Refining an antibody against a Streptomyces anti-sigma factor antagonist

The starting design is an antibody Fv whose loops rest against a largely helical face of its target, an anti-sigma factor antagonist from Streptomyces. All structures and binding effects here are computed predictions, not laboratory measurements.

Target: MIPIRFQLGVSVQPDATVVTVAGELDMTTCPSITQATDTLALKGQTLALDLSAVTHMDSSGLNMLLTLRNRARAEHGELHLRGVPRQPLRVLDLTGTRSLFTLRPCLTP

Starting design: VH: QVQLVQSGAEVKKPGASVKVSCKASGYTFSSYPVHWVRQAPGQGLEWMGYIFTGLGFIKYNEKFKGKATMTSDTSASTAYMELSSLRSDDTAVYYCARLDFKDFSFDYWGQGTTVTVSS VL: DIVMTQSPSTLSASVGDRVTITCKASQSIDDYLAWYQQKPGKAPKLLISDASKLQSGVPSRFSGSGSGTEFTLTISSLQPDDFATYFCQQDDSLPWTFGQGTKLEIK

Folding the sequences together gives this model.
């Protein structure tokens, strides 16, 4: 099976800006996600990361999520993680950081 | 390609301390935690804890809190474990291992460091 | 702590035999179980993760099954290289724990 290539999409919706990520969250891909989110104003807004197509997260991926969560709190916005797959969820559990994030299912209408 | 090379065998007296090193190569050290596992002579394997080498998270098996201290030097791609106040029942082979996040399993192990504590 | 209990402690078998090693967990661990092979003087080698996922480079005669509290490692046709000690390990809950080991010996 061909591995999922890294993909990144941004969709502005009424209730949130949704950033959709596919592939791996590692030191080669996280800068692209950070660059996309750096352009977003988070005050009073929800930033939702749709992680449902993420196949793998390592320590760099976790660091990027923690940094983004801290930024959202500092700007008085919210970070939601949507559709977190099994592997990234286990990274959060292993490190005891799961409770720091707002976890949501992937929303369908 | 991925390799974990540990420091050599140590013979110590009770009450001494020892510091075991685990030098990594062939992968991005800060992207994978290093775990420590011990094996007493003729015994099974015992998980001691981990260090997230890039993030600095450390978890100890409660059994080894106060006995083991885990540190790392990211610039040297090396993890360390220091055992203090050694007793004869600390005699064991000590392994470092890399956690593979894809499978949450130890895909590469160091060769082991034998620590012998004799009075 | 989750206690992992392996059986048998020692297994004698001949080349070509089908062998099965059992691992029981003291509470449900879903499929969060790995199998390791260890030869004397060597570090353990990962064979199987997630109860049944065969690792790259591991011969297909090795297979794993089970979920919840009971797990098996099966070698379908024993080869000379397979005489070693085998450990199961749960990665469901910290502290991660290993079974006591099963020594597979030549008959």
């Amino acid at each position: 099976m061909i591995p999922i290539r890294f993909q990144l999409g941004v969709s502005v919706q009424p209730d949130a800006t949704v950033v959709t990520v596919a592939g791996e969250l590692d030191m080669t891909t996280c800068p692209s996600i950070t660059q996309a989110t750096d352009t977003l104003a988070l005050k009073g807004q929800t930033l939702a990361l749709d992680l449902s197509a993420v196949t793998h997260m390592d320590s760099s991926g976790l660091n990027m999520l923690l940094t983004l969560r801290n930024r959202a709190r500092a700007e008085h916005g919210e970070l939601h993680l949507r559709g977190v797959p099994r592997q990234p969820l286990r990274v959060l559990d292993l490190t005891g950081t799961r409770s720091l994030f707002t976890l949501r299912p992937c929303l369908t209408p | 390609q991925v390799q974990l090379v540990q420091s050599g065998a140590e013979v110590k007296k009770p009450g001494a301390s020892v510091k075991v090193s685990c030098k990594a190569s062939g992968y991005t050290f800060s992207s994978y935690p290093v775990h420590w596992v011990r094996q007493a002579p003729g015994q099974g394997l015992e998980w001691m804890g981990y260090i997230f080498t890039g993030l600095g998270f450390i978890k100890y098996n409660e059994k080894f809190k106060g006995k083991a201290t885990m540190t790392s030097d990211t610039s040297a791609s090396t993890a360390y474990m220091e055992l203090s106040s050694l007793r004869s029942d600390d005699t064991a082979v000590y392994y470092c291992a890399r956690l593979d996040f894809k499978d949450f399993s130890f895909d590469y192990w160091g060769q082991g460091t034998t620590v012998t504590v004799s009075s | 702590d989750i206690v992992m209990t392996q059986s048998p402690s020692t297994l004698s078998a001949s080349v070509g035999d089908r062998v099965t090693i059992t691992c029981k967990a003291s509470q449900s661990i879903d499929d969060y179980l790995a199998w390791y092979q260890q030869k004397p003087g060597k570090a353990p080698k990962l064979l199987i993760s997630d109860a049944s996922k065969l690792q790259s480079g591991v011969p297909s005669r090795f297979s794993g099954s089970g979920s919840g509290t009971e797990f098996t490692l099966t070698i379908s046709s024993l080869q000379p290289d397979d005489f070693a000690t085998y450990f199961c390990q749960q990665d469901d809950s910290l502290p991660w724990t290993f079974g006591q080991g099963t020594k597979l010996e030549i008959k």

Numbering is sequential along each chain. Antibody residues are labelled heavy or light, and all others belong to the target.

In CDR-H3, heavy F101 and heavy F104 cover target V91, while heavy K102 forms a salt bridge with target E24. CDR-H2 lies against target S59, L62, L66 and T95. Heavy Y50, light L94 and light W96 surround target L94, and light-chain aspartates pair with target R86 and R90. This design is the current lead until a variant surpasses it.

Round 1 combines heavy F101K and light W96N. The phenylalanine contacts target D58 and V91, with a backbone hydrogen bond to Q87, and the tryptophan meets target L94. The predicted verdict is greatly reduced binding. No reliable complex emerges, plausibly because two hydrophobic contacts become polar.

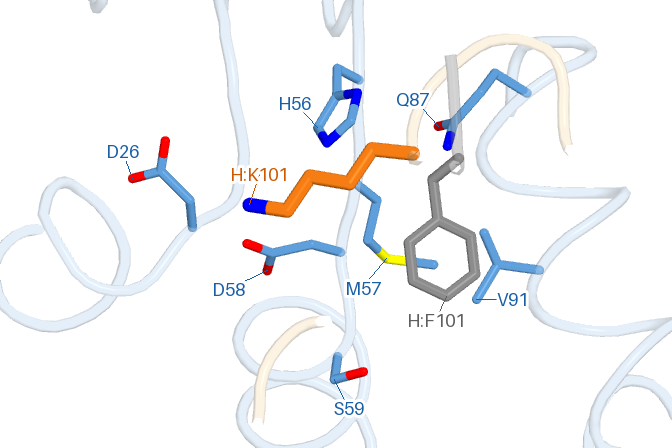
Heavy F101K is overlaid on the lead's pose near target D58 and V91, with the old side chain gray, the new orange and the target blue. Only one of the repeated predictions is pictured each time, with dashes for its possible hydrogen bonds; the text follows the consensus of the predictions, so the two can differ.

Round 2 makes heavy S31R and heavy F104D. The serine has a backbone hydrogen bond to target S59, and the phenylalanine lies against R90, V91 and L94. The variant is predicted to underperform the current lead badly. Its placement is uncertain, but a carboxylate beside hydrophobic residues may be costly.

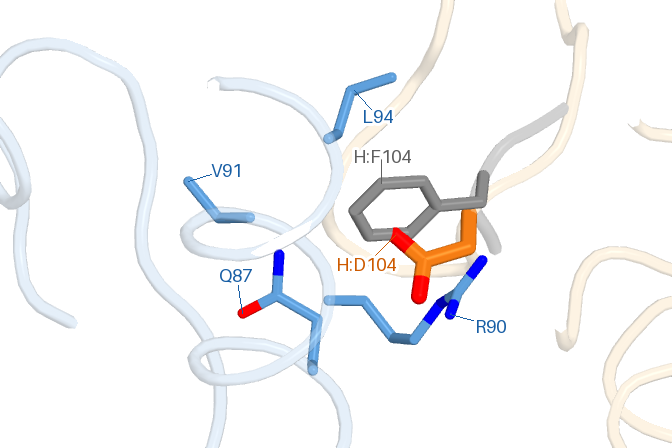
Heavy F104D is shown beside target R90, V91 and L94.

Round 3 changes both rings over target V91, with heavy F101H and heavy F104Y. This variant is dropped, as it is expected to bind far worse. It cannot be placed reliably, suggesting that aromatic shape alone is insufficient at one or both positions.

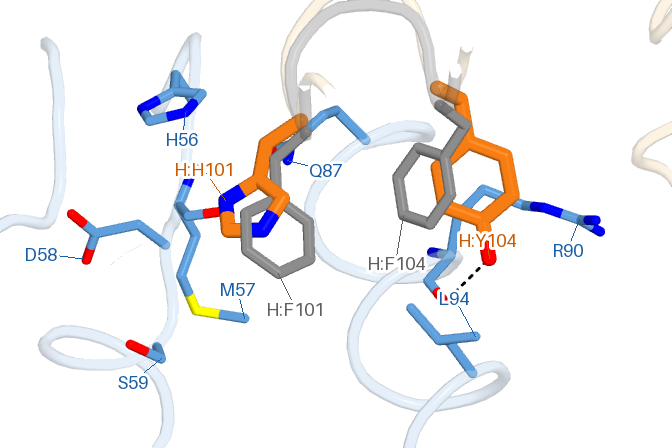
Heavy F101H and heavy F104Y appear near target D58, R90 and L94.

Round 4 introduces heavy F52E, heavy F57Y and heavy F101P. The first ring touches target S59 and T95, the second L66, T95 and T97, and the third D58 and V91. With these replacements, predicted affinity falls steeply. There is no dependable pose, though removing two aromatic rings is a plausible cause.

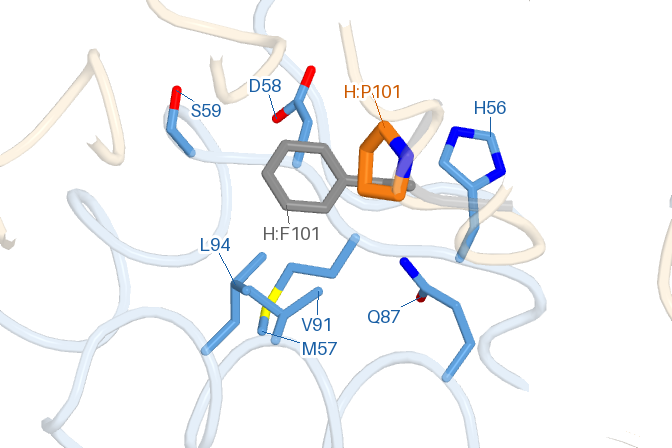
Heavy F101P is shown with target D58, Q87 and V91.

Round 5 tries heavy S30D, heavy F101I and heavy F104N. The serine grazes target S59, while both phenylalanines cover V91. Versus the current lead, the variant binds far worse in the prediction. Its contacts are unresolved, but it probably loses hydrophobic coverage.

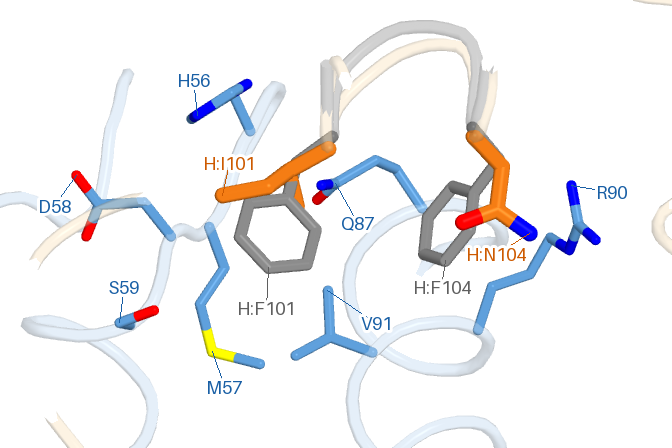
Heavy F101I and heavy F104N are overlaid on the lead's pose near target D58, R90 and V91.

Round 6 pairs heavy S30A, at the fringe of target S59, with heavy F101W, over D58 and V91. Computed binding improves, and both replacements enter the current lead. The alanine makes no lasting contact. The tryptophan keeps the old contacts and adds target S59 and L94, although heavy F52 loses T95. The larger ring probably fills the site better, but neither replacement is tested alone.

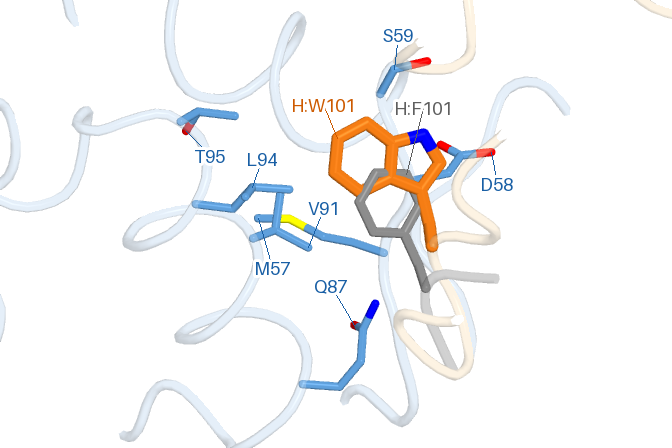
Heavy F101W appears among target D58, S59, V91 and L94.

Round 7 makes heavy W101N and light D31K, replacing that broad ring and a salt-bridge partner of target R86. The computed verdict is sharply reduced binding. No trustworthy pose results, and both lost packing and repulsion from R86 could contribute.

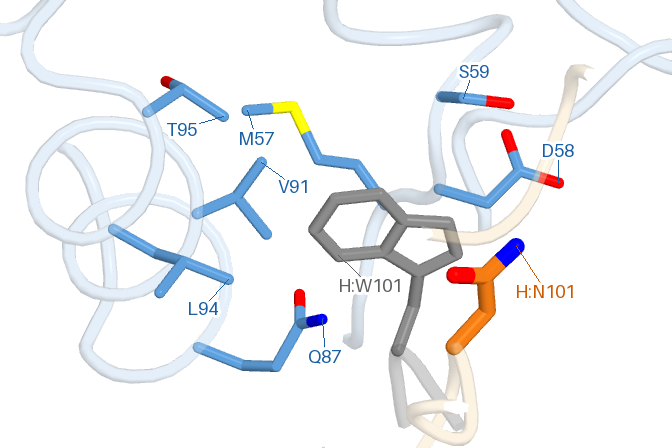
Heavy W101N is overlaid on the lead's pose near target D58, V91 and L94.

Round 8 combines heavy L55Y and light D91V. The leucine touches target L62 and N63, and the aspartate forms a salt bridge with R90. The modelled variant greatly underperforms the current lead. The tyrosine hydrogen-bonds to the backbone of target S59 but leaves L62, while the valine keeps only a backbone hydrogen bond to R90. Either loss may outweigh the new bond.

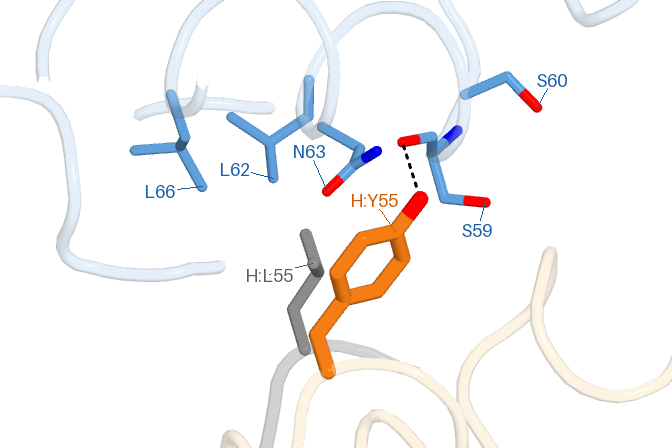
Heavy L55Y is shown with target S59, L62 and N63.

Round 9 tries heavy W101L and light D91W, changing the ring over target V91 and the charged partner of R90. This variant is discarded, with far weaker predicted binding. The leucine no longer reaches target S59, V91 or L94, and the new tryptophan lies against R90 without a salt bridge. Light L94 also loses its contact, suggesting a generally poorer fit.

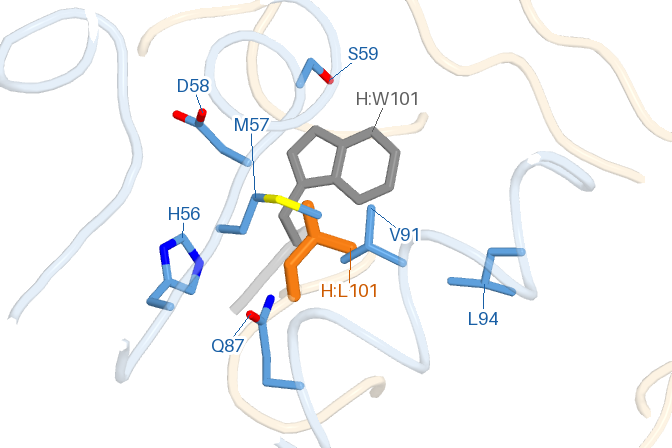
Heavy W101L appears near target D58, Q87 and V91.

Round 10 introduces heavy Y32K, heavy P33L and heavy K102Y. Only the lysine has a steady contact in the current lead, with target H56. Predicted affinity falls. The new tyrosine retains H56 and the leucine reaches target L94, but heavy W101 loses its own contact with L94. That loss, or removing a positive charge near target E24, may be responsible.

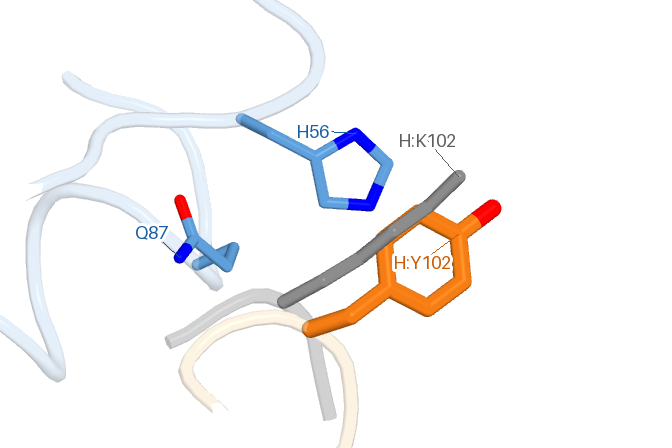
Heavy K102Y is shown with target H56 and Q87.

Round 11 pairs heavy L55I, at target L62 and N63, with heavy K102Y, at H56. Against the current lead, the pair is expected to bind much worse. Those contacts all persist, and the tyrosine adds a hydrogen bond to target E24, so the contacts do not explain the result.

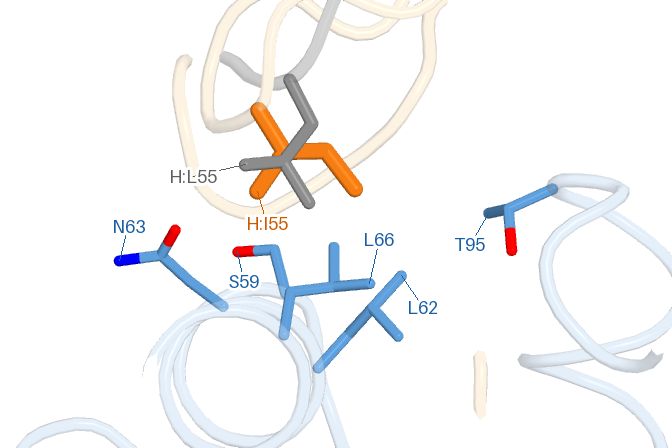
Heavy L55I appears beside target L62, N63 and L66.

Round 12 makes heavy F57I, heavy F104L and light D91T. The first ring touches target T95 and T97, the second covers R90, V91 and L94, and the aspartate pairs with R90. Predicted binding improves, and all three replacements are carried forward. The isoleucine keeps T95, the leucine keeps R90, and the threonine hydrogen-bonds to R90, which gains a salt bridge from light D50. Heavy L55 trades target N63 for L66, and heavy W101 trades target L94 for T95. Smaller hydrophobic side chains may let the interface settle, though their individual effects are unknown.

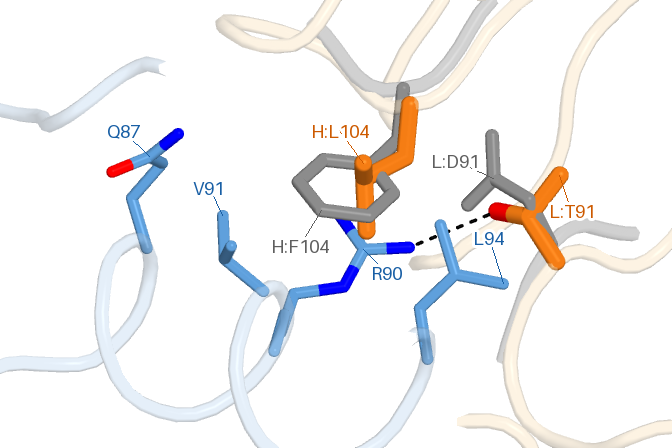
Heavy F104L and light D91T are shown with target R90, V91 and L94.

Round 13 combines heavy P33L and heavy K102R. The proline has no persistent contact, and the lysine rests against target H56. The predicted verdict is improved binding, making this the current lead. The arginine adds a salt bridge to target E24 and a hydrogen bond to H56. Heavy L33 and heavy L104 both reach target L94, and heavy F52 takes over T95 from heavy I57. Since heavy P33L also appears in round 10, the arginine's ability to span two partners is an attractive but unproven explanation.

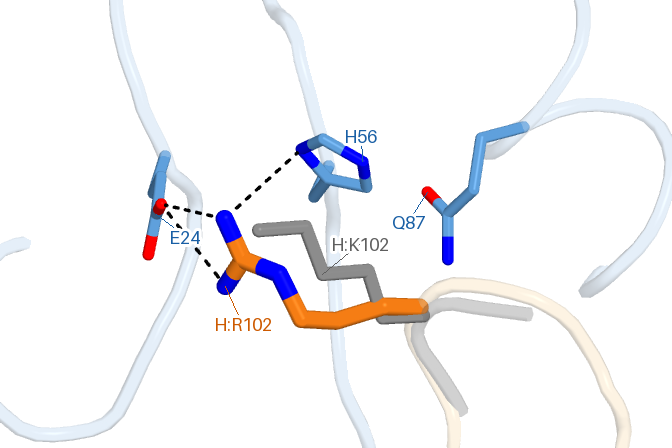
Heavy K102R appears with target E24, H56 and Q87.

Round 14 tries heavy R102S and light T91V, changing that link to target E24 and H56 and a hydrogen-bond partner of R90. The variant underperforms the current lead in the prediction. Serine bonds to H56 but misses E24, and valine retains only the backbone bond to R90. The missing polar contacts probably account for the decline.

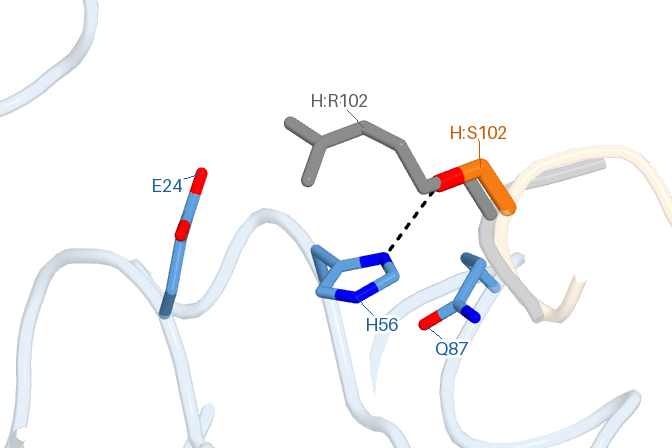
Heavy R102S is shown near target E24 and H56.

Round 15 introduces heavy F52P, heavy L55Y and heavy D103S. The phenylalanine meets target S59 and T95, the leucine meets L62 and L66, and the aspartate brushes R90. This variant is set aside, with much poorer predicted binding. Its position is uncertain, perhaps because the two CDR-H2 replacements disturb that loop's fit.

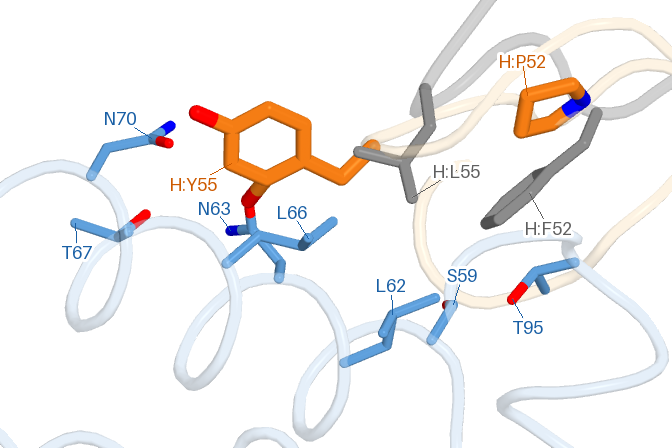
Heavy L55Y and heavy F52P appear near target S59, L62, L66 and T95.

Round 16 pairs heavy F52L, at target S59 and T95, with heavy R102S, at E24 and H56. With this pair, computed affinity falls. The leucine makes no steady contact, and the serine holds only H56. Heavy L55 shifts from target L66 to N63, and heavy W101 loses T95. A regained salt bridge between light D50 and target R86 apparently fails to compensate.

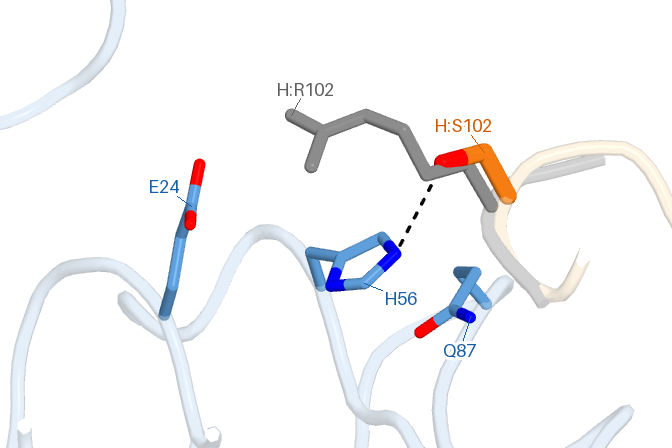
Heavy R102S is drawn with target E24, H56 and Q87.

Round 17 makes heavy I57H and light Y32D. The isoleucine skims target T95 and T97, while the tyrosine lies against R86 and R90 and hydrogen-bonds to R86. Versus the current lead, the variant is predicted to bind worse. The histidine contacts target T95 and G96, and the aspartate forms salt bridges with both arginines. However, heavy F52 loses target S59, and heavy L55 loses L62 and L66. The new charge pairs seem not to repay the lost packing.

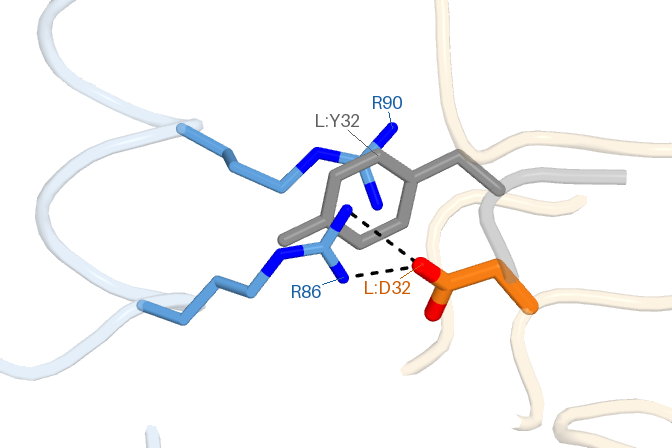
Light Y32D is shown with target R86 and R90.

The best design overall comes from round 13 and is predicted to bind far better than the start, in a confidently modelled complex. It carries heavy-chain S30A, P33L, F57I, F101W, K102R and F104L, together with light D91T.

Final design: VH: QVQLVQSGAEVKKPGASVKVSCKASGYTFASYLVHWVRQAPGQGLEWMGYIFTGLGIIKYNEKFKGKATMTSDTSASTAYMELSSLRSDDTAVYYCARLDWRDLSFDYWGQGTTVTVSS VL: DIVMTQSPSTLSASVGDRVTITCKASQSIDDYLAWYQQKPGKAPKLLISDASKLQSGVPSRFSGSGSGTEFTLTISSLQPDDFATYFCQQTDSLPWTFGQGTKLEIK

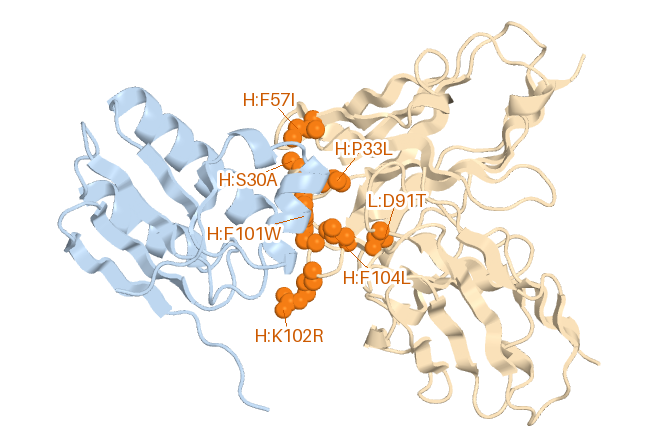
The final complex shows the target in pale blue, the antibody in pale orange and the replaced side chains as orange spheres.

For this target, the predictions favor a hydrophobic center flanked by matched polar groups. The center takes a large aromatic, preferably tryptophan, at heavy 101 over target V91, while heavy L33, heavy Y50, heavy L104, light L94 and light W96 enclose target L94. CDR-H2 does best with phenylalanine at heavy 52 and leucine at heavy 55, whereas heavy 57, like heavy 104, accepts a smaller hydrophobic residue. On the flanks, arginine at heavy 102 spans target E24 and H56, and light D31, light Y32, light D50 and light T91 offer carboxylates and hydroxyls to target R86 and R90.

Although the evidence comes from combined replacements, the predictions argue against small or polar residues at heavy 101, polar ones at heavy 104, loss of the positive charge at heavy 102, hydrophobic residues at light 91, and salt bridges gained at the expense of packing.